# Designing a minibinder for an Acinetobacter helix-turn-helix domain-containing protein

Target sequence: MGALKLRPEEKLQQLIDSGASLVSTNDAAKVLGYKPNTLRVWASRGCGDLTPVMTKKGARWRLTDLRNLVGA

Starting binder: MKKFLKKMKKKLKKIPKKKKKKLKKKIKEYKKTYEFMKNEINEVESLDEAKDMIDDMMSYYIEIAKEYGISTDDILKEKEELLEYAKKRLQ

Co-folded model of the target and the binder:
Amino acid sequence: MGALKLRPEEKLQQLIDSGASLVSTNDAAKVLGYKPNTLRVWASRGCGDLTPVMTKKGARWRLTDLRNLVGA
Amino acid sequence: MKKFLKKMKKKLKKIPKKKKKKLKKKIKEYKKTYEFMKNEINEVESLDEAKDMIDDMMSYYIEIAKEYGISTDDILKEKEELLEYAKKRLQ
């Protein structure tokens, strides 16, 4: 794990503290330690470890799913 | 309807039955993927991130075009349209 501006676990806590239930692809990727485009491929092709909520503003990811995936 | 999408549908009529199922799936995916990218451009943080997304996702369908012997001129044009859209949104 390299030095990041905000660690995945710190990003997750920030989102929890904000009261969010759905998060952006960029925020979800930061939590998981993936590139955002990895999640975008998951969303567009219906594959990968998570299934997002598809909205008119784009993919949104359930915070509960992120917590479950990372074991938090 | 995008011109590349029409080309894939036209090719679908000319290929063996065994290959039709896969191409039909990719036709549906391409339409959704194009709209998905336009929406995601509103969420990316920089033009460089948008370019990376567009390159990654369009290259997949460029390879599909090559696999099925479909000309890539229209999909490359559509990729440039997305890049121009991103430039206008993120500059």

All structures here, and all judgments that a mutation strengthens, weakens or preserves binding, come from computation rather than measurement.

## E49->Y

Problem: What does E49->Y, in the binder's helix 3, do?

Solution: The mutant is expected to be a weaker binder than the starting design, which stays. Neither can be placed reliably on the target, so contacts offer no explanation.

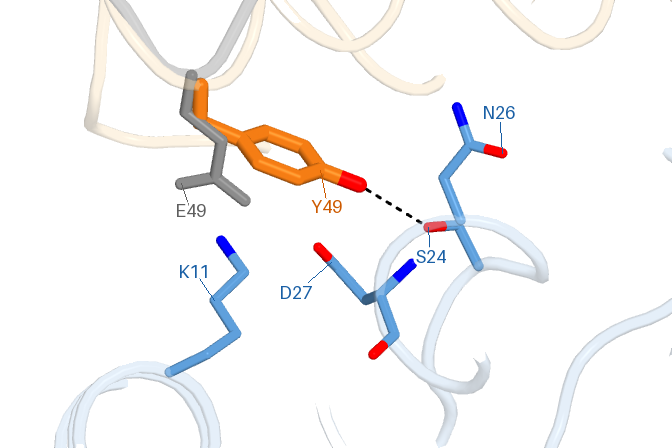
E49->Y with target K11, S24, N26 and D27; close-ups show old side chains gray, new ones orange and target residues blue. These views use one predicted model apiece and draw its polar contacts as dashes; the text counts only contacts that most of the models share.

## D56->L

Problem: How does D56->L, also in helix 3, fare?

Solution: It is expected to enhance affinity greatly and becomes the best design so far. A well-defined complex emerges, with L56 against target V41. Leucine probably suits this hydrophobic neighbor better than a charged aspartate.

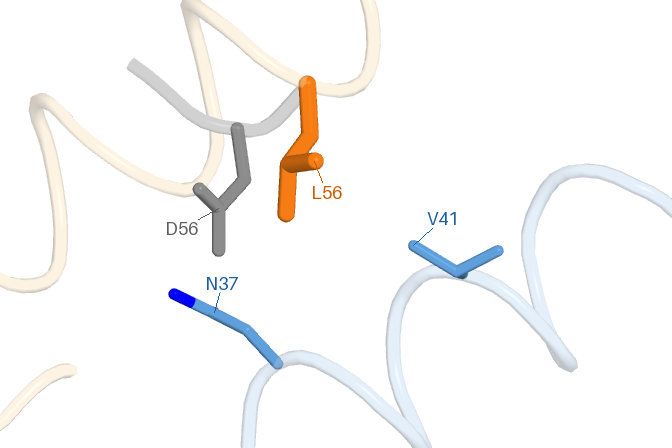
D56->L with target N37 and V41.

## N39->Q, E40->D and E49->D

Problem: What happens with N39->Q and E40->D in helix 2, plus E49->D?

Solution: Expected affinity drops sharply, and the mutations are discarded. Previously, binder N39 touched target K56, binder E40 contacted target G58 and A59, and both glutamates formed salt bridges with target R40. Now the placement is uncertain. Shorter acids may not reach R40, but no single mutation can be blamed.

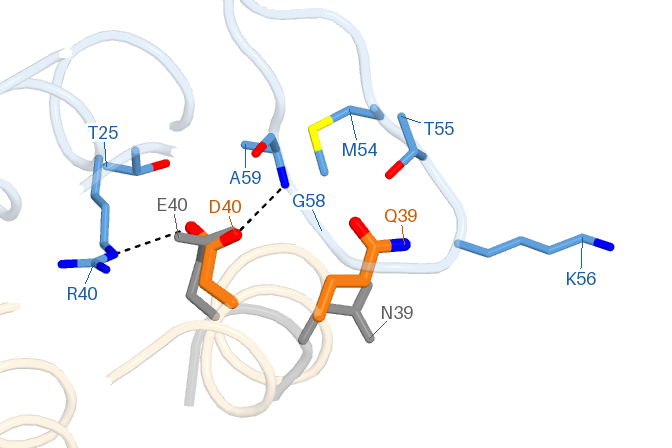
E40->D and N39->Q with target R40, K56, G58 and A59.

## E29->N

Problem: Does E29->N, in helix 2, matter?

Solution: Affinity is expected to stay about the same, and the mutation is not kept. Neither side chain makes lasting contact with the target.

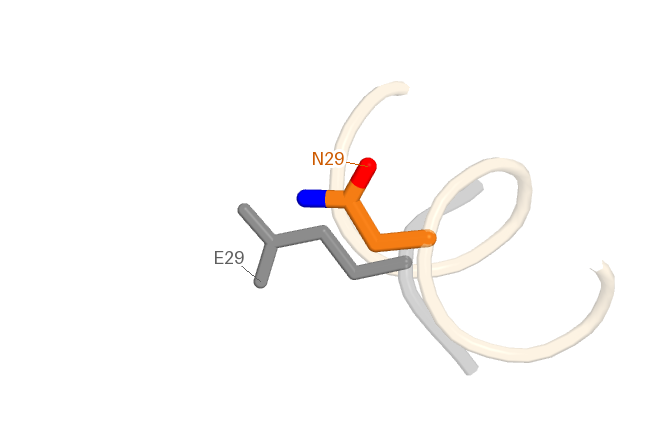
E29->N, with no target residue near enough to draw.

## L56->V

Problem: What is the effect of L56->V?

Solution: This mutant is expected to be a weaker binder, so leucine stays. Valine only grazes target V41 and R45, and binder N39 loses target K56. Although hydrophobic, valine seems too short to replace leucine against V41.

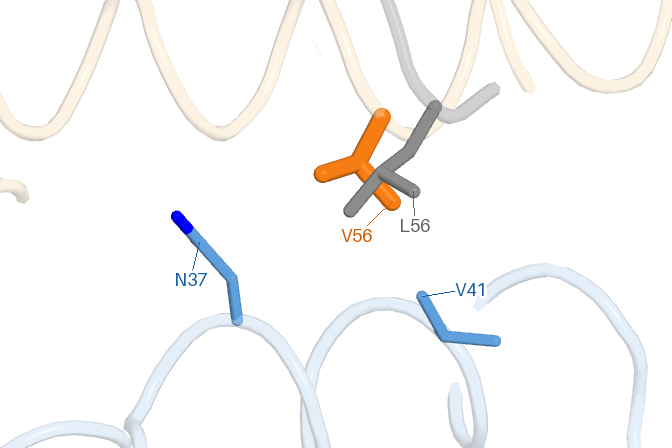
L56->V with target N37 and V41.

## E45->D

Problem: What does E45->D do in the loop between helices 2 and 3?

Solution: Little change in affinity is expected, and E45 is retained. Aspartate hydrogen-bonds to target N26, where glutamate simply rested against it, while binder D52 loses its hydrogen bond to target N37. These changes may cancel.

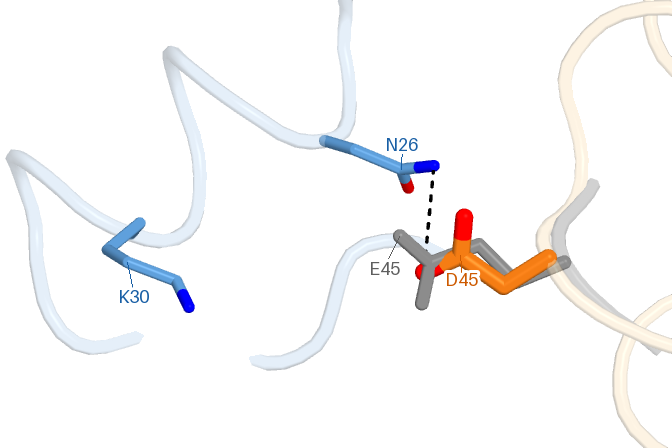
E45->D with target N26 and K30.

## E49->I

Problem: How does E49->I compare with the best design so far?

Solution: It is expected to reduce affinity greatly and is dropped. Binder E49 provided a salt bridge to target R40 and a backbone hydrogen bond to target N37. With isoleucine, no dependable complex is predicted, plausibly because it cannot pair with arginine's charge.

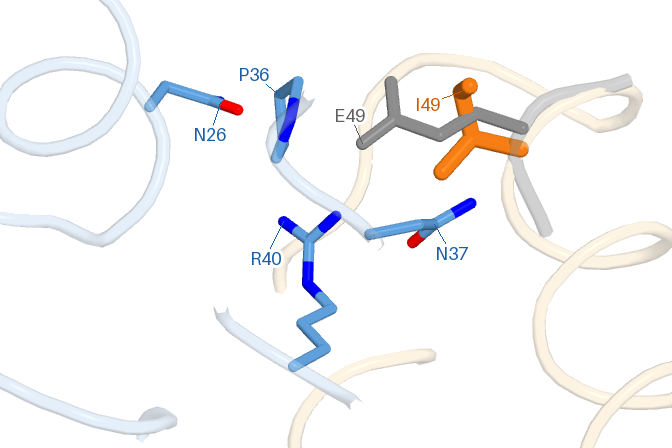
E49->I with target N26, P36, N37 and R40.

## E49->D

Problem: What does E49->D do alone?

Solution: A weaker binder is expected, so E49 remains. Aspartate keeps the backbone bond to target N37 but loses the R40 salt bridge, suggesting that reach matters alongside charge. Binder E43 gains a backbone hydrogen bond to target R40, while binder D52 loses its bond to N37.

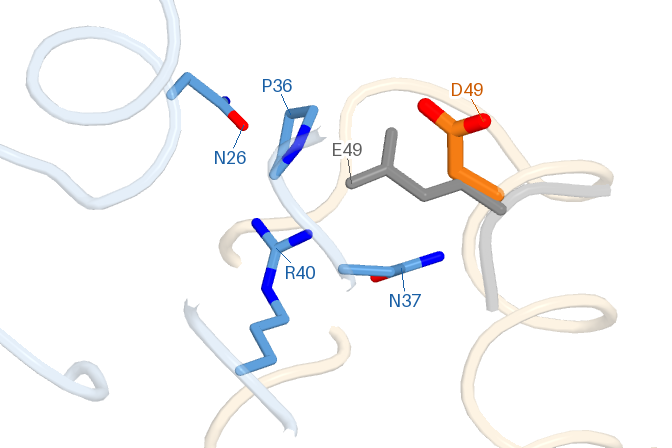
E49->D with target N26, P36, N37 and R40.

## N39->D

Problem: How does N39->D affect the design?

Solution: It is expected to leave affinity essentially unchanged and is not adopted. Binder N39's contact with target K56 disappears with no steady replacement, so it probably contributes little.

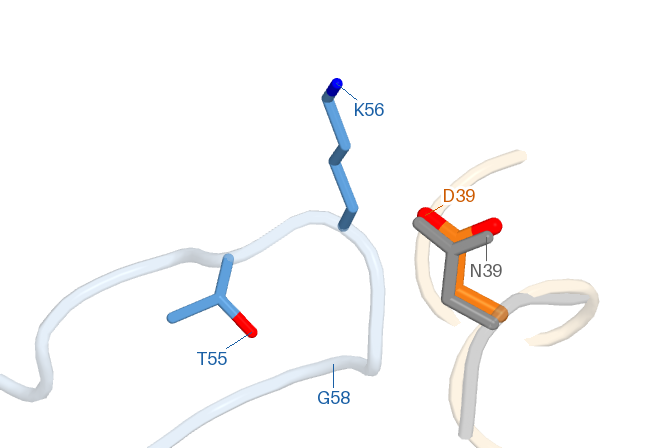
N39->D with target T55, K56 and G58.

## E43->P

Problem: What follows from E43->P at the end of helix 2?

Solution: The mutant is expected to be a much weaker binder and is set aside. Proline lies against target K57 and G58, but glutamate's salt bridge to target R60 and backbone hydrogen bond to target N26 vanish. Binder E45 and D52 also lose contacts. Proline lacks both charge and a backbone NH, and may distort the adjoining loop.

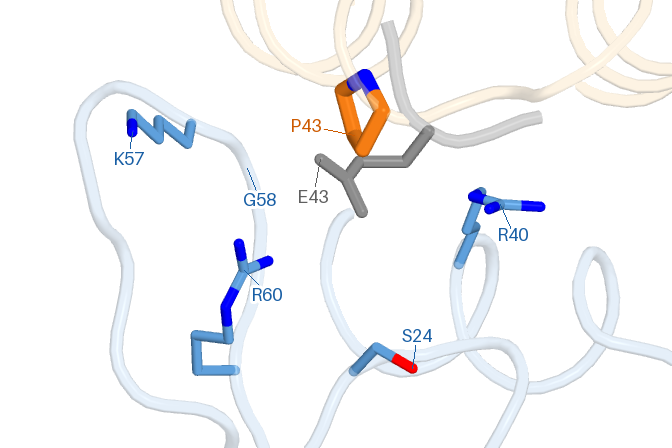
E43->P with target R40, K57, G58 and R60.

## F36->M, V44->L and E49->Y

Problem: How do F36->M in helix 2, V44->L in the loop and E49->Y fare together?

Solution: They are expected to reduce affinity steeply, and none is kept. Binder F36 had nestled among target R40, A43, S44 and M54, while binder V44 brushed R40. The mutant has no reliable placement. Losing E49's charge is a plausible cause, though the effects cannot be separated.

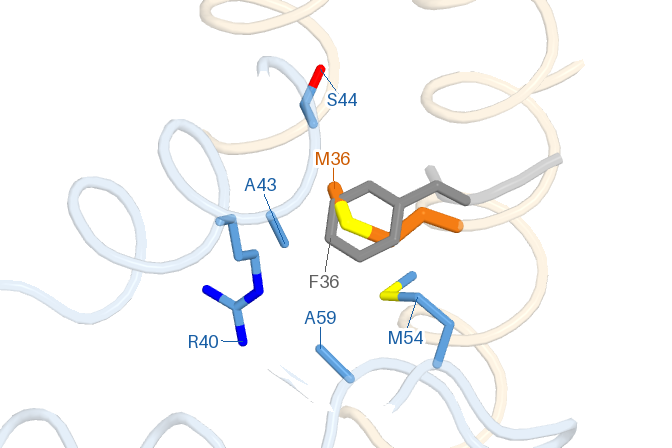
F36->M with target R40, A43, S44 and M54.

## V44->T

Problem: What does V44->T do in the loop?

Solution: Enhanced affinity is expected, making this the best design so far. Both side chains only skim target R40, so contacts do not explain the gain. Threonine's hydroxyl may suit the polar surroundings.

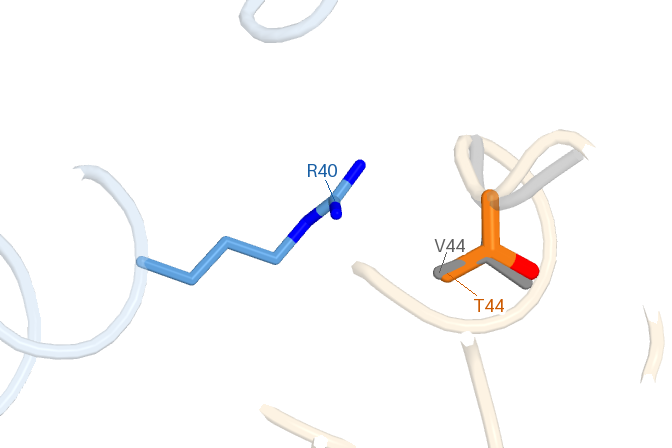
V44->T with target R40.

## E29->N, D52->E and M57->I

Problem: What comes of combining E29->N with D52->E and M57->I in helix 3?

Solution: The mutant is expected to be a stronger binder, and all three mutations carry forward. N29 now hydrogen-bonds to the backbone of target R45, E52 preserves the bond to target N37, and I57 retains methionine's contacts with target V41 and S44 but not R40.

Elsewhere, binder N39 and E40 gain hydrogen bonds to target T55 and T25, respectively, while binder E43 loses its salt bridge to target R60. No mutation earns individual credit; E29->N alone made little difference in an earlier design.

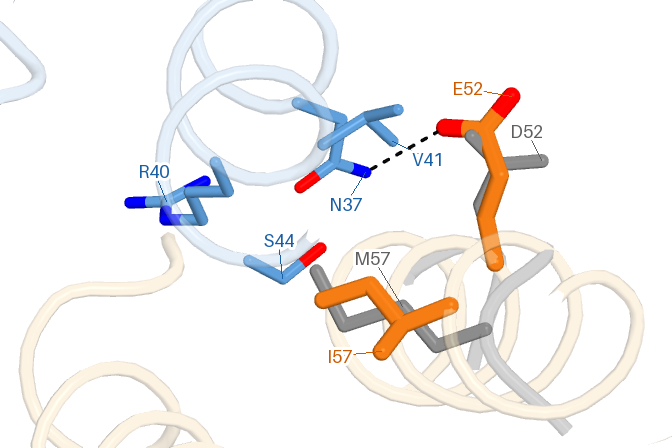
M57->I and D52->E with target N37, R40, V41 and S44.

## E49->K

Problem: What happens when E49->K reverses the charge?

Solution: A large reduction in affinity is expected, and glutamate stays. The binder sits differently, with K49 hydrogen-bonding to the backbone of target S18 instead of engaging N37 and R40. Repulsion from R40 is a likely reason.

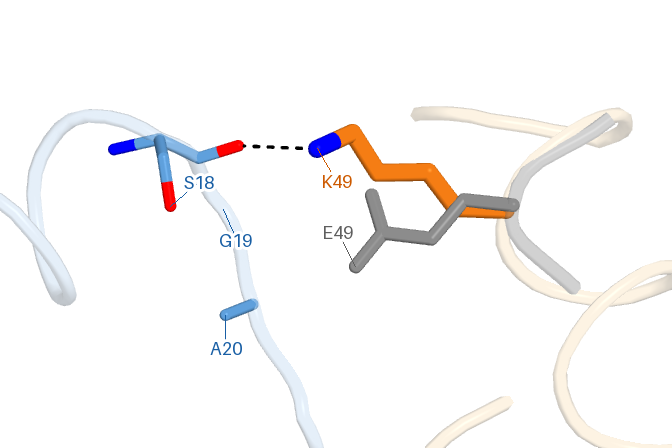
E49->K with target S18, G19 and A20.

## F36->H

Problem: How does F36->H, in helix 2, fare?

Solution: It is expected to enhance affinity and becomes the best design so far. Histidine keeps phenylalanine's contact with target M54 but gives up R40 and A43. Binder T33 gains a hydrogen bond to target S44, and binder E43 regains its salt bridge to target R60, although binder E40 loses its bond to target T25. The smaller, polar ring may let the helix settle more favorably.

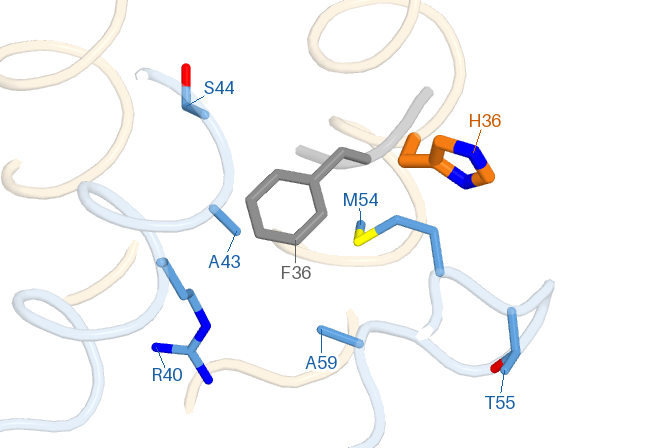
F36->H with target R40, A43, S44 and M54.

## T33->N

Problem: What does T33->N, in helix 2, do?

Solution: This mutation is expected to reduce affinity, so threonine remains. Asparagine still touches target S44 but hydrogen-bonds to its backbone instead of its side chain, and binder Y61 loses a bond to S44. Threonine's compact hydroxyl side chain seems to fit this arrangement better.

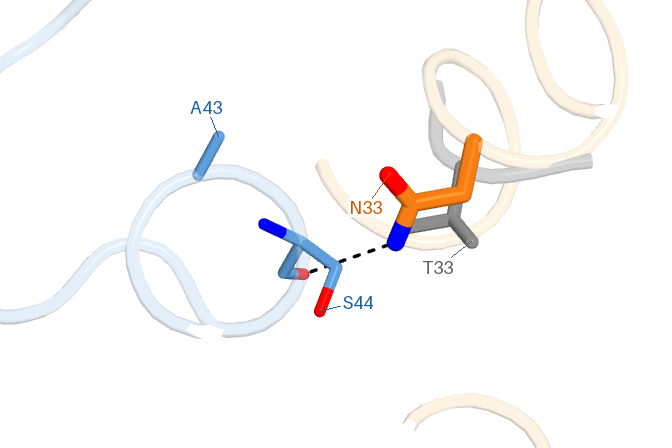
T33->N with target A43 and S44.

## What this target wants from a binder

The best design overall carries E29->N, F36->H, V44->T, D52->E, D56->L and M57->I. It has a confidently modelled interface and is expected to be a much stronger binder than the start.

Final sequence: MKKFLKKMKKKLKKIPKKKKKKLKKKIKNYKKTYEHMKNEINETESLDEAKEMIDLIMSYYIEIAKEYGISTDDILKEKEELLEYAKKRLQ

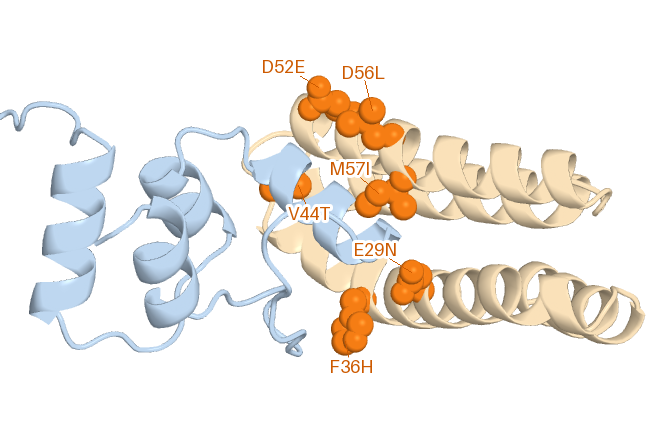
The final complex, with the target pale blue, the binder pale orange and side chains that differ from the start as orange spheres.

The predictions favor a binder whose helices 2 and 3 meet the target's arginines with glutamates: E40 and E49 for R40, and E43 for R60. They favor leucine at binder position 56 against target V41, with binder M53, I57 and Y60 contacting target R40, S44 and R45, respectively.

Polar side chains are preferred nearby: binder T33 and Y61 hydrogen-bonding to target S44, binder H36 beside target M54, and threonine at loop position 44. Binder positions 39 and 45 tolerate aspartate.

The predictions argue against aspartate or valine at binder position 56, proline at 43 and asparagine at 33. Above all, they favor keeping binder E49, where every replacement tried is expected to reduce affinity.